Side-chain changes in a nanobody against a bacterial family 2 glycosyl transferase

The nanobody covered one face of a helix in the target, a bacterial family 2 glycosyl transferase, together with neighbouring loops and the edge of another helix. This surface mixed small and hydrophobic side chains with charged ones along its rim. All structures and effects on binding described here were computed from predictions, and none was measured.

Target sequence: MHLEKKIAVVIPAHNEEKLIGKVIETMPDYVDFIVVVDDQSQDQTVAIVQSLAISNKKIVCLEHEQNRGVGAAIATGYIWARDHQVDVTAVMAADFQMDPEDLPNILEPVCRVSVIIQKVIDCFEASHGE

Starting nanobody: QVQLQESGGGLVQAGGSLRLSCAASGSVSSSDLMGWYRQAPGKQREFVAISNSENTNYAGSVKGRFTISRDNAKNTVYLQMNSLEPEDTAVYYCNVYARKEHYWGQGTQVTVSA

This is the structural model for those sequences.
């Protein structure tokens, strides 16, 4: 929680076994939910997320039954965050393109607003597949 | 089924080193994750490290001090623990994640004296 706001980070993932663990482990403590949406990974992406989730109850792993693409994975995460009364939802790539420790610089202006119904911040860079 | 046998725990002074071992028997492949978790008295179990043939992840609190390694031929995972601190005192548990299930060892006590 940051400035009295519930924060979720949605991470769309497909074959991200190399970096997903690093993204999760560097997530700032004020993030309330780490929502990994797996879009039919064929590598160890899900296994790594589930292993980290044993001791980190902030981790939510949502698995698609079919590859539906990054847009659908993001939408799945937004729906989950809405249904769990999250105030601010950021979207973050699983490839460490943005360092999770930079989230405070992005989220602080949004969290200073006195009235937040639901806020989504897209941190995803278009240069890394879509 | 997977059965896990841990060893190498003990008492060490701060700044010292220990090496934990965990041998797995049963159906474990080189792509299955093996790792270490720990639980200090009065605290929840926390992640320490995981590894398979392609991936290694550490908790931030142990990164740079602990090294996980794996001998796939023996289905054995190791945890080299250097620069130990009193805060590392805990029961250390081996874990295997295979076929969407977690398998646990009985734990080995590590005690770091000031």
């Amino acid at each position: 929680m940051h400035l009295e706001k519930k924060i979720a980070v949605v991470i769309p993932a497909h074959n991200e076994e190399k970096l997903i663990g690093k993204v999760i482990e560097t997530m700032p403590d004020y993030v309330d939910f780490i929502v990994v949406v797996d879009d039919q990974s064929q590598d160890q992406t899900v296994a790594i997320v589930q292993s980290l989730a044993i001791s980190n109850k902030k981790i939510v792993c949502l698995e698609h039954e079919q590859n539906r693409g990054v847009g659908a994975a993001i939408a799945t995460g937004y729906i989950w965050a809405r249904d769990h009364q999250v105030d601010v939802t950021a979207v973050m790539a699983a490839d460490f393109q943005m360092d999770p420790e930079d989230l405070p610089n992005i989220l602080e202006p949004v969290c200073r607003v006195s009235v937040i119904i639901q806020k989504v911040i897209d941190c995803f860079e278009a240069s890394h597949g879509e | 089924q997977v059965q896990l046998q841990e060893s190498g725990g003990g008492l060490v002074q701060a700044g010292g080193s220990l090496r934990l071992s965990c041998a797995a028997s049963g159906s474990v492949s080189s792509s299955d994750l093996m790792g270490w978790y720990r639980q200090a008295p009065g605290k929840q179990r926390e992640f320490v490290a995981i590894s398979n043939s392609e991936n290694t992840n550490y908790a931030g609190s142990v990164k740079g001090r602990f090294t996980i390694s794996r001998d796939n031929a023996k289905n054995t995972v190791y945890l080299q623990m250097n620069s130990l601190e009193p805060e590392d005192t805990a029961v250390y548990y081996c874990n295997v994640y295979a076929r969407k299930e977690h398998y646990w060892g009985q734990g080995t006590q590590v005690t770091v004296s000031a």

Residues are numbered sequentially along each chain, without an antibody numbering scheme. The nanobody's L33, I50 and Y97 lay against target A47, I48, Q50 and S51, while its Y37, F47, H102 and W104 covered the helix from S51 to S55. At the rim, CDR1 reached target Q44, and CDR2 reached E17 and K18. Each trial applied swaps to the nanobody that had fared best so far, called the parent.

Trial 1, L33Q/E54T/Y58I, left computed binding about level. In CDR1, Q33 kept leucine's contacts with target A47 and I48 and added hydrogen bonds to S51 and the A47 backbone. In CDR2, T54 traded a salt bridge with target K18 for a hydrogen bond to E17, and I58 made no lasting contact. Gains and losses may have cancelled, and the parent stayed.

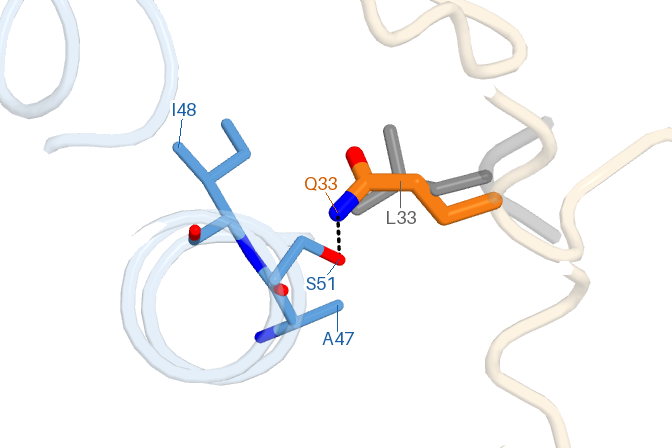
L33Q beside target A47, I48 and S51, with the old side chain gray, the new one orange and target residues blue. Dashes in these pictures mark polar contacts in a single prediction; the discussion ignores those that don't recur across predictions.

Trial 2 made L33I/N52D/Y97F, and computed binding went down. The variant could not be placed reliably, so its contacts were unknown. It had lost the hydroxyl of CDR3 Y97, which lay against target A47 and Q50, and gained a charge in CDR2 near Q44, but no single swap could be blamed.

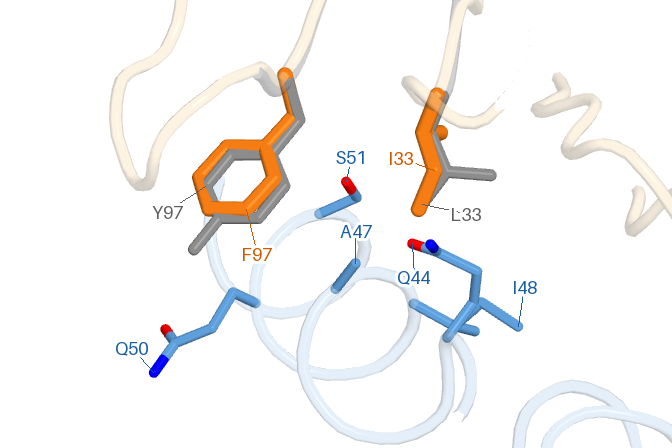
L33I and Y97F overlaid on the parent's pose, near target A47, I48 and Q50.

With S31A/L33F in trial 3, computed binding fell sharply, again without a dependable pose. S31 had bonded to target Q44 through its backbone, which alanine retains, so crowding of A47 and I48 by the phenyl ring seemed the likelier cause.

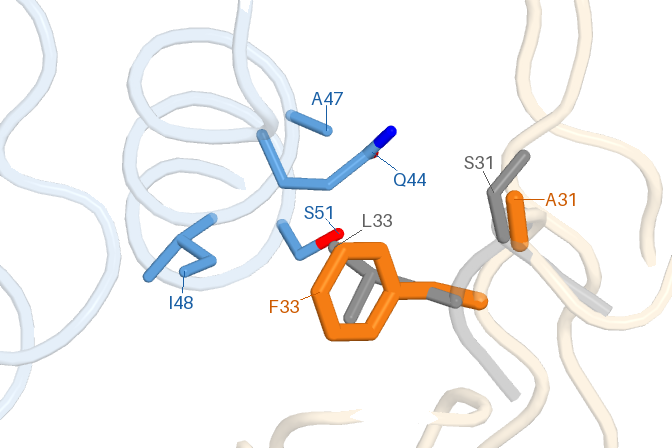
L33F and S31A near target Q44, A47, I48 and S51.

Trial 4 introduced V28I/L33V/E54Q, and computed binding went up. The shorter V33 touched target A47 but no longer I48, Q54 gave up the K18 salt bridge, and position 28 stayed off the interface. Since contacts were lost overall, they did not explain the gain. This variant became the parent.

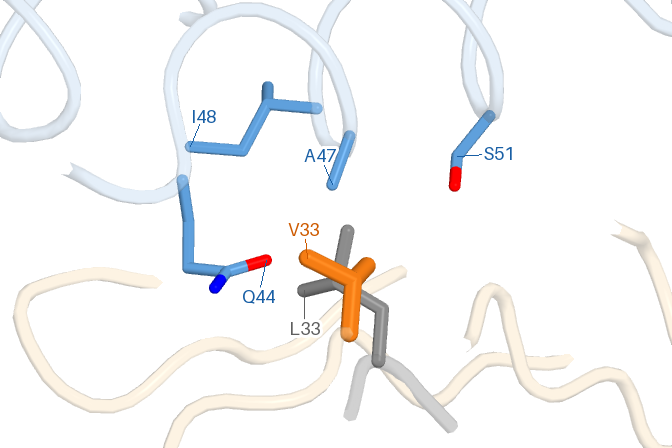
L33V near target Q44, A47, I48 and S51.

Computed binding under D32N/Q54E, in trial 5, rose as well, and both swaps were carried forward. Position 32 only grazed target Q44 before and after. The restored E54 rested against target E17, an unpromising pairing of like charges. Elsewhere, CDR3 H102 gained contact with target Q50 and a hydrogen bond to its backbone, so the benefit may have been indirect.

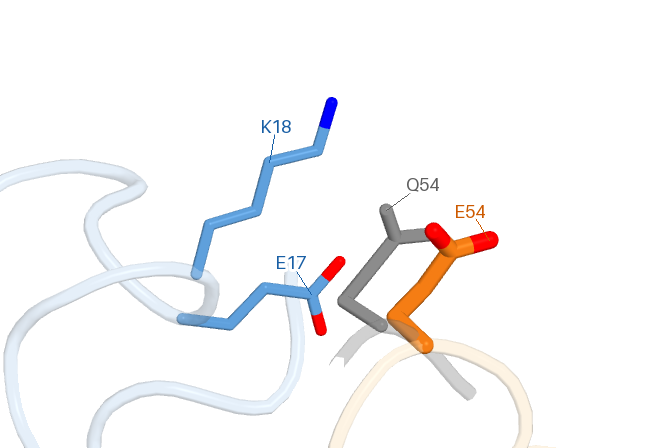
Q54E beside target E17 and K18.

Trial 6, S31D/N32D/T56S, sent computed binding far down. The nanobody adopted another pose, in which neither aspartate held the target and the backbone bond from position 31 to Q44 was gone. Adjacent negative charges may have been poorly suited to a rim that included target E17.

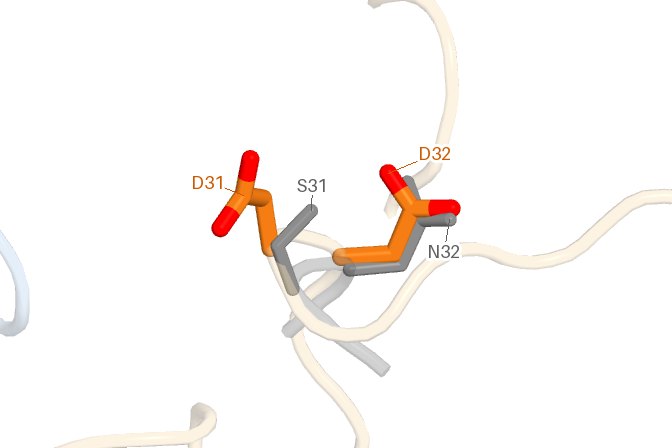
S31D and N32D with the parent overlaid on the variant's pose, and no target residue close enough to draw.

In trial 7, I50A/N55I/N95W lowered computed binding greatly and left the pose uncertain. In the parent, I50 spanned target I48, S51 and L52, and N55 bonded to the E17 backbone. Alanine would leave a hydrophobic gap and isoleucine could not make that side-chain bond, while tryptophan added bulk near target I54.

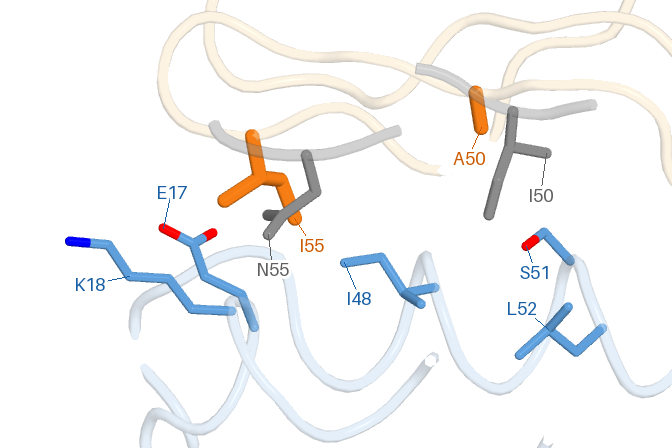
N55I and I50A near target E17, K18, I48, S51 and L52.

The swaps of trial 8 were N57P/Y97R, and computed binding dropped steeply. No trustworthy placement emerged. Arginine replaced the ring lying on target A47 and Q50 with a flexible charged chain, and proline may have distorted CDR2 where N57 had brushed the helix bearing G21 and E25.

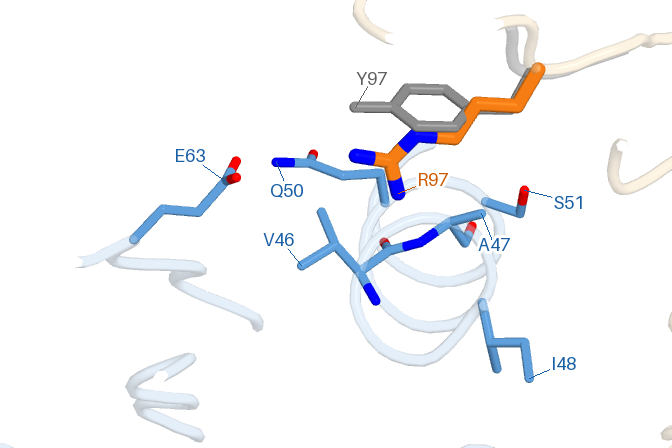
Y97R overlaid on the parent's pose, near target A47, Q50, S51 and E63.

Trial 9 tested V33L/E54D, for which computed binding went down. L33 regained target I48 but lost valine's contact with Q44, and D54 bonded through its backbone to K18. Meanwhile I50 lost target L52, and framework R45 lost its bond to S55. Together with trial 4, this suggested that valine let the nanobody sit better, although position 54 changed both times.

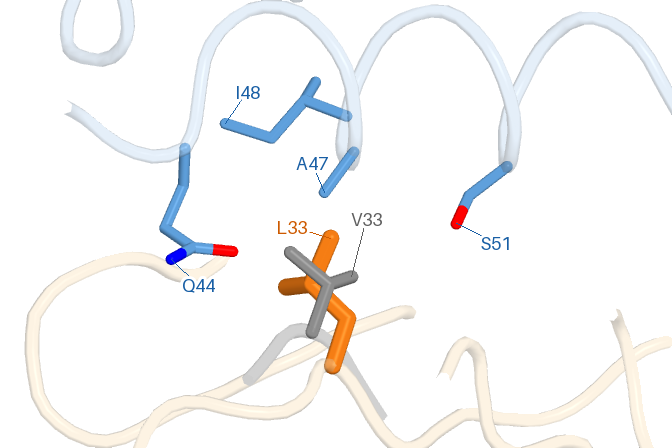
V33L near target Q44, A47, I48 and S51.

For S31L/N55Y/N57H, trial 10 returned a fall in computed binding. Y55 lay against target G21 and I48, and H57 touched L52 and hydrogen-bonded to E25. These additions apparently did not repay the loss of the bonds from position 31 to target Q44 and from position 55 to E17.

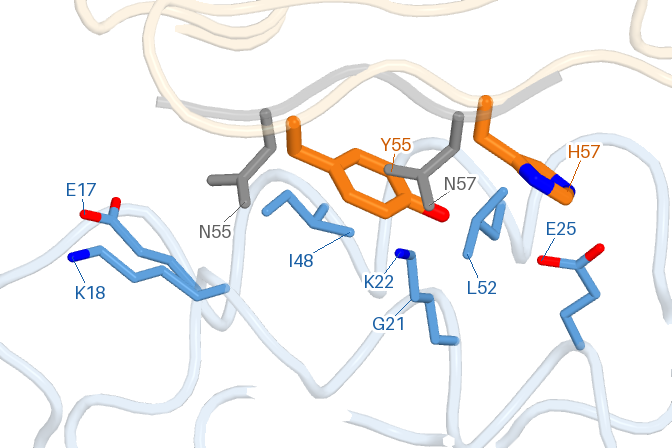
N55Y and N57H near target E17, G21, E25, I48 and L52.

Trial 11 combined S31Y/Y58W/H102Y, and computed binding went down by a wide margin. Y102 kept histidine's contacts with target Q50 and I54, and W58 skimmed E25 as tyrosine had. The clear loss was the backbone bond from position 31 to Q44, which hardly explained so large a fall.

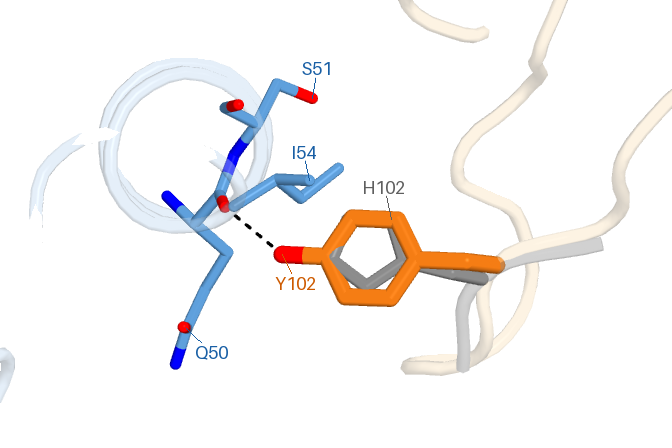
H102Y beside target Q50, S51 and I54.

N52T/E54R/N57R, in trial 12, brought computed binding far down. None of these CDR2 residues held a steady contact. I50 also came away from target I48 and L52, and H102 lost its bond to Q50, suggesting that the altered loop disturbed the central interface.

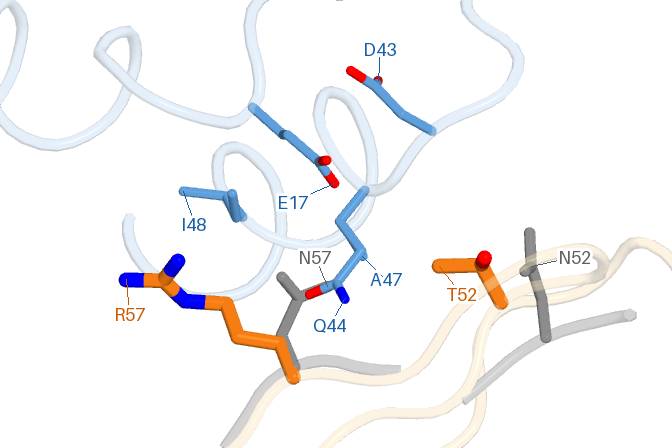
N57R and N52T with the parent overlaid on the variant's pose, near target E17, Q44, A47 and I48.

After I28V/E54D/H102N in trial 13, computed binding was much lower. V28 and D54 were both clear of the target. N102 lost the hold on target Q50 and only brushed I54, perhaps because it lacked the reach and flat surface of a ring.

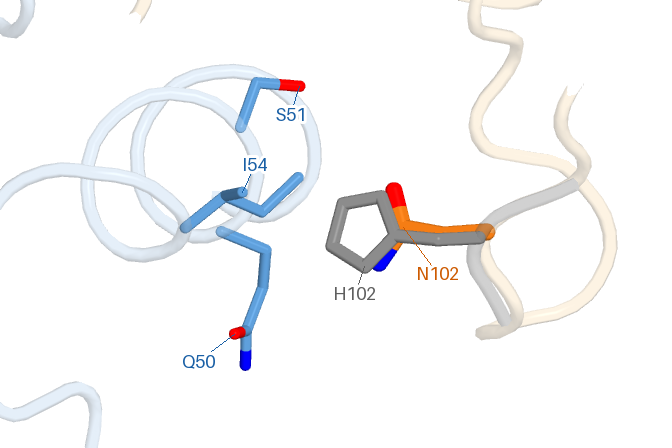
H102N beside target Q50, S51 and I54.

Trial 14 applied I50V/N52D/Y97V, and computed binding fell heavily, with no credible pose. The valines shortened two side chains that had covered the target helix from A47 to L52, and D52 put a negative charge where asparagine had been near target E17. Any of these could have contributed.

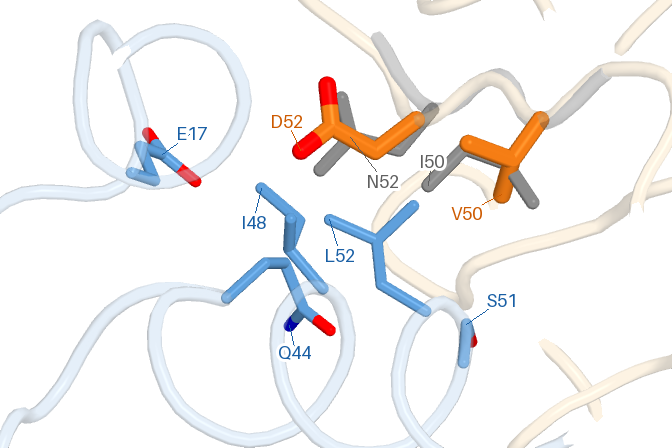
I50V and N52D overlaid on the parent's pose, near target E17, Q44, I48, S51 and L52.

In trial 15, I50K/Y58I produced a large drop in computed binding. The nanobody shifted pose, with K50 forming a salt bridge to target E63 and I58 making no stable contact. The hydrophobic patch at target I48 and L52 probably could not accommodate the charge.

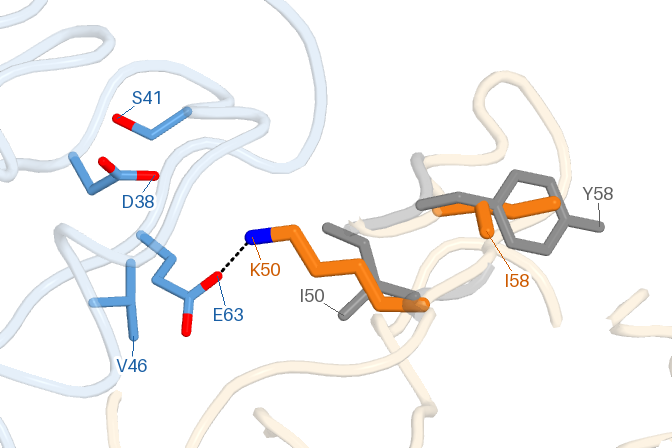
I50K and Y58I with the parent overlaid on the variant's pose, near target D38, S41, V46 and E63.

Trial 16 made S31D/E54R/T56S, and computed binding went up, making this the new parent. R54 replaced the like-charge pairing at target E17 with a salt bridge, and N52 gained a hydrogen bond to the same glutamate. D31 only grazed Q44, and S56 stayed off the target. Charge complementarity was a plausible reason, yet all three swaps had appeared in trial 6 or 12, where computed binding fell, so context mattered.

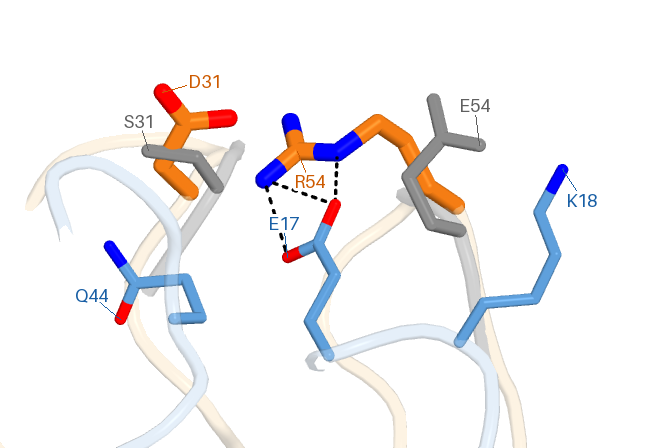
E54R and S31D near target E17, K18 and Q44.

With N32S/N55D/N57D in trial 17, computed binding went down severely. D31 and S32 made backbone bonds to target Q44, but D55 and N52 both lost E17, R54 came near the positive K18, and D57 merely brushed G21. The added acids may have been repelled by target E17 and E25.

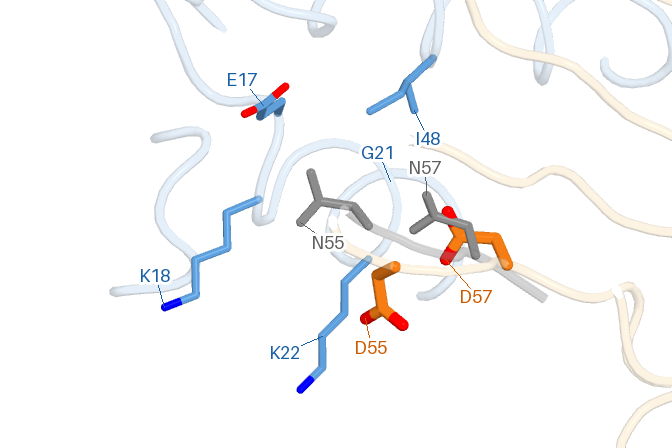
N57D and N55D near target E17, K18, G21, K22 and I48.

The best design overall came from trial 16. It carried V28I/S31D/D32N/L33V/E54R/T56S relative to the start, with far higher computed binding and a confidently predicted interface.

Final nanobody: QVQLQESGGGLVQAGGSLRLSCAASGSISSDNVMGWYRQAPGKQREFVAISNSRNSNYAGSVKGRFTISRDNAKNTVYLQMNSLEPEDTAVYYCNVYARKEHYWGQGTQVTVSA

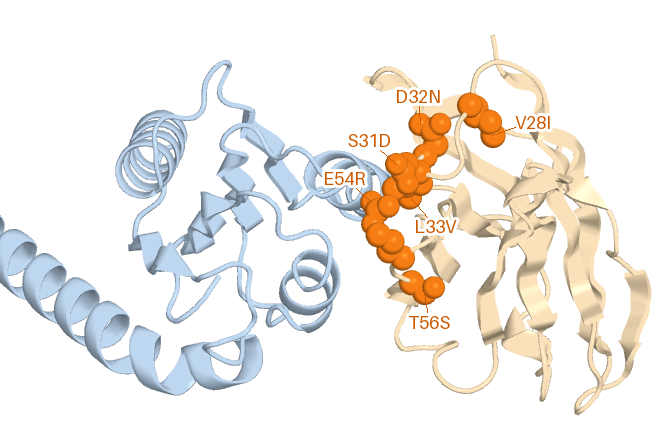
The final complex, with the target pale blue, the nanobody pale orange and side chains differing from the start as orange spheres.

For this target, the predictions favored close, largely hydrophobic coverage of the helix from A47 to S55. On the nanobody, that meant a small valine at 33 against target A47, isoleucine at 50 against I48 and L52, tyrosine at 97 against A47 and Q50, and histidine at 102 against Q50 and I54. Framework Y37, R45, F47 and W104 held the end of the helix and were never varied. At the rim, the predictions favored N52, R54 and N55 gathered around target E17. They disfavored designs with shortened or charged side chains at 50 and 97, bulk at 31 or 33, or added acids at 52, 55 and 57, even where new contacts formed. Because swaps always came in groups, these preferences remained inferences about individual positions.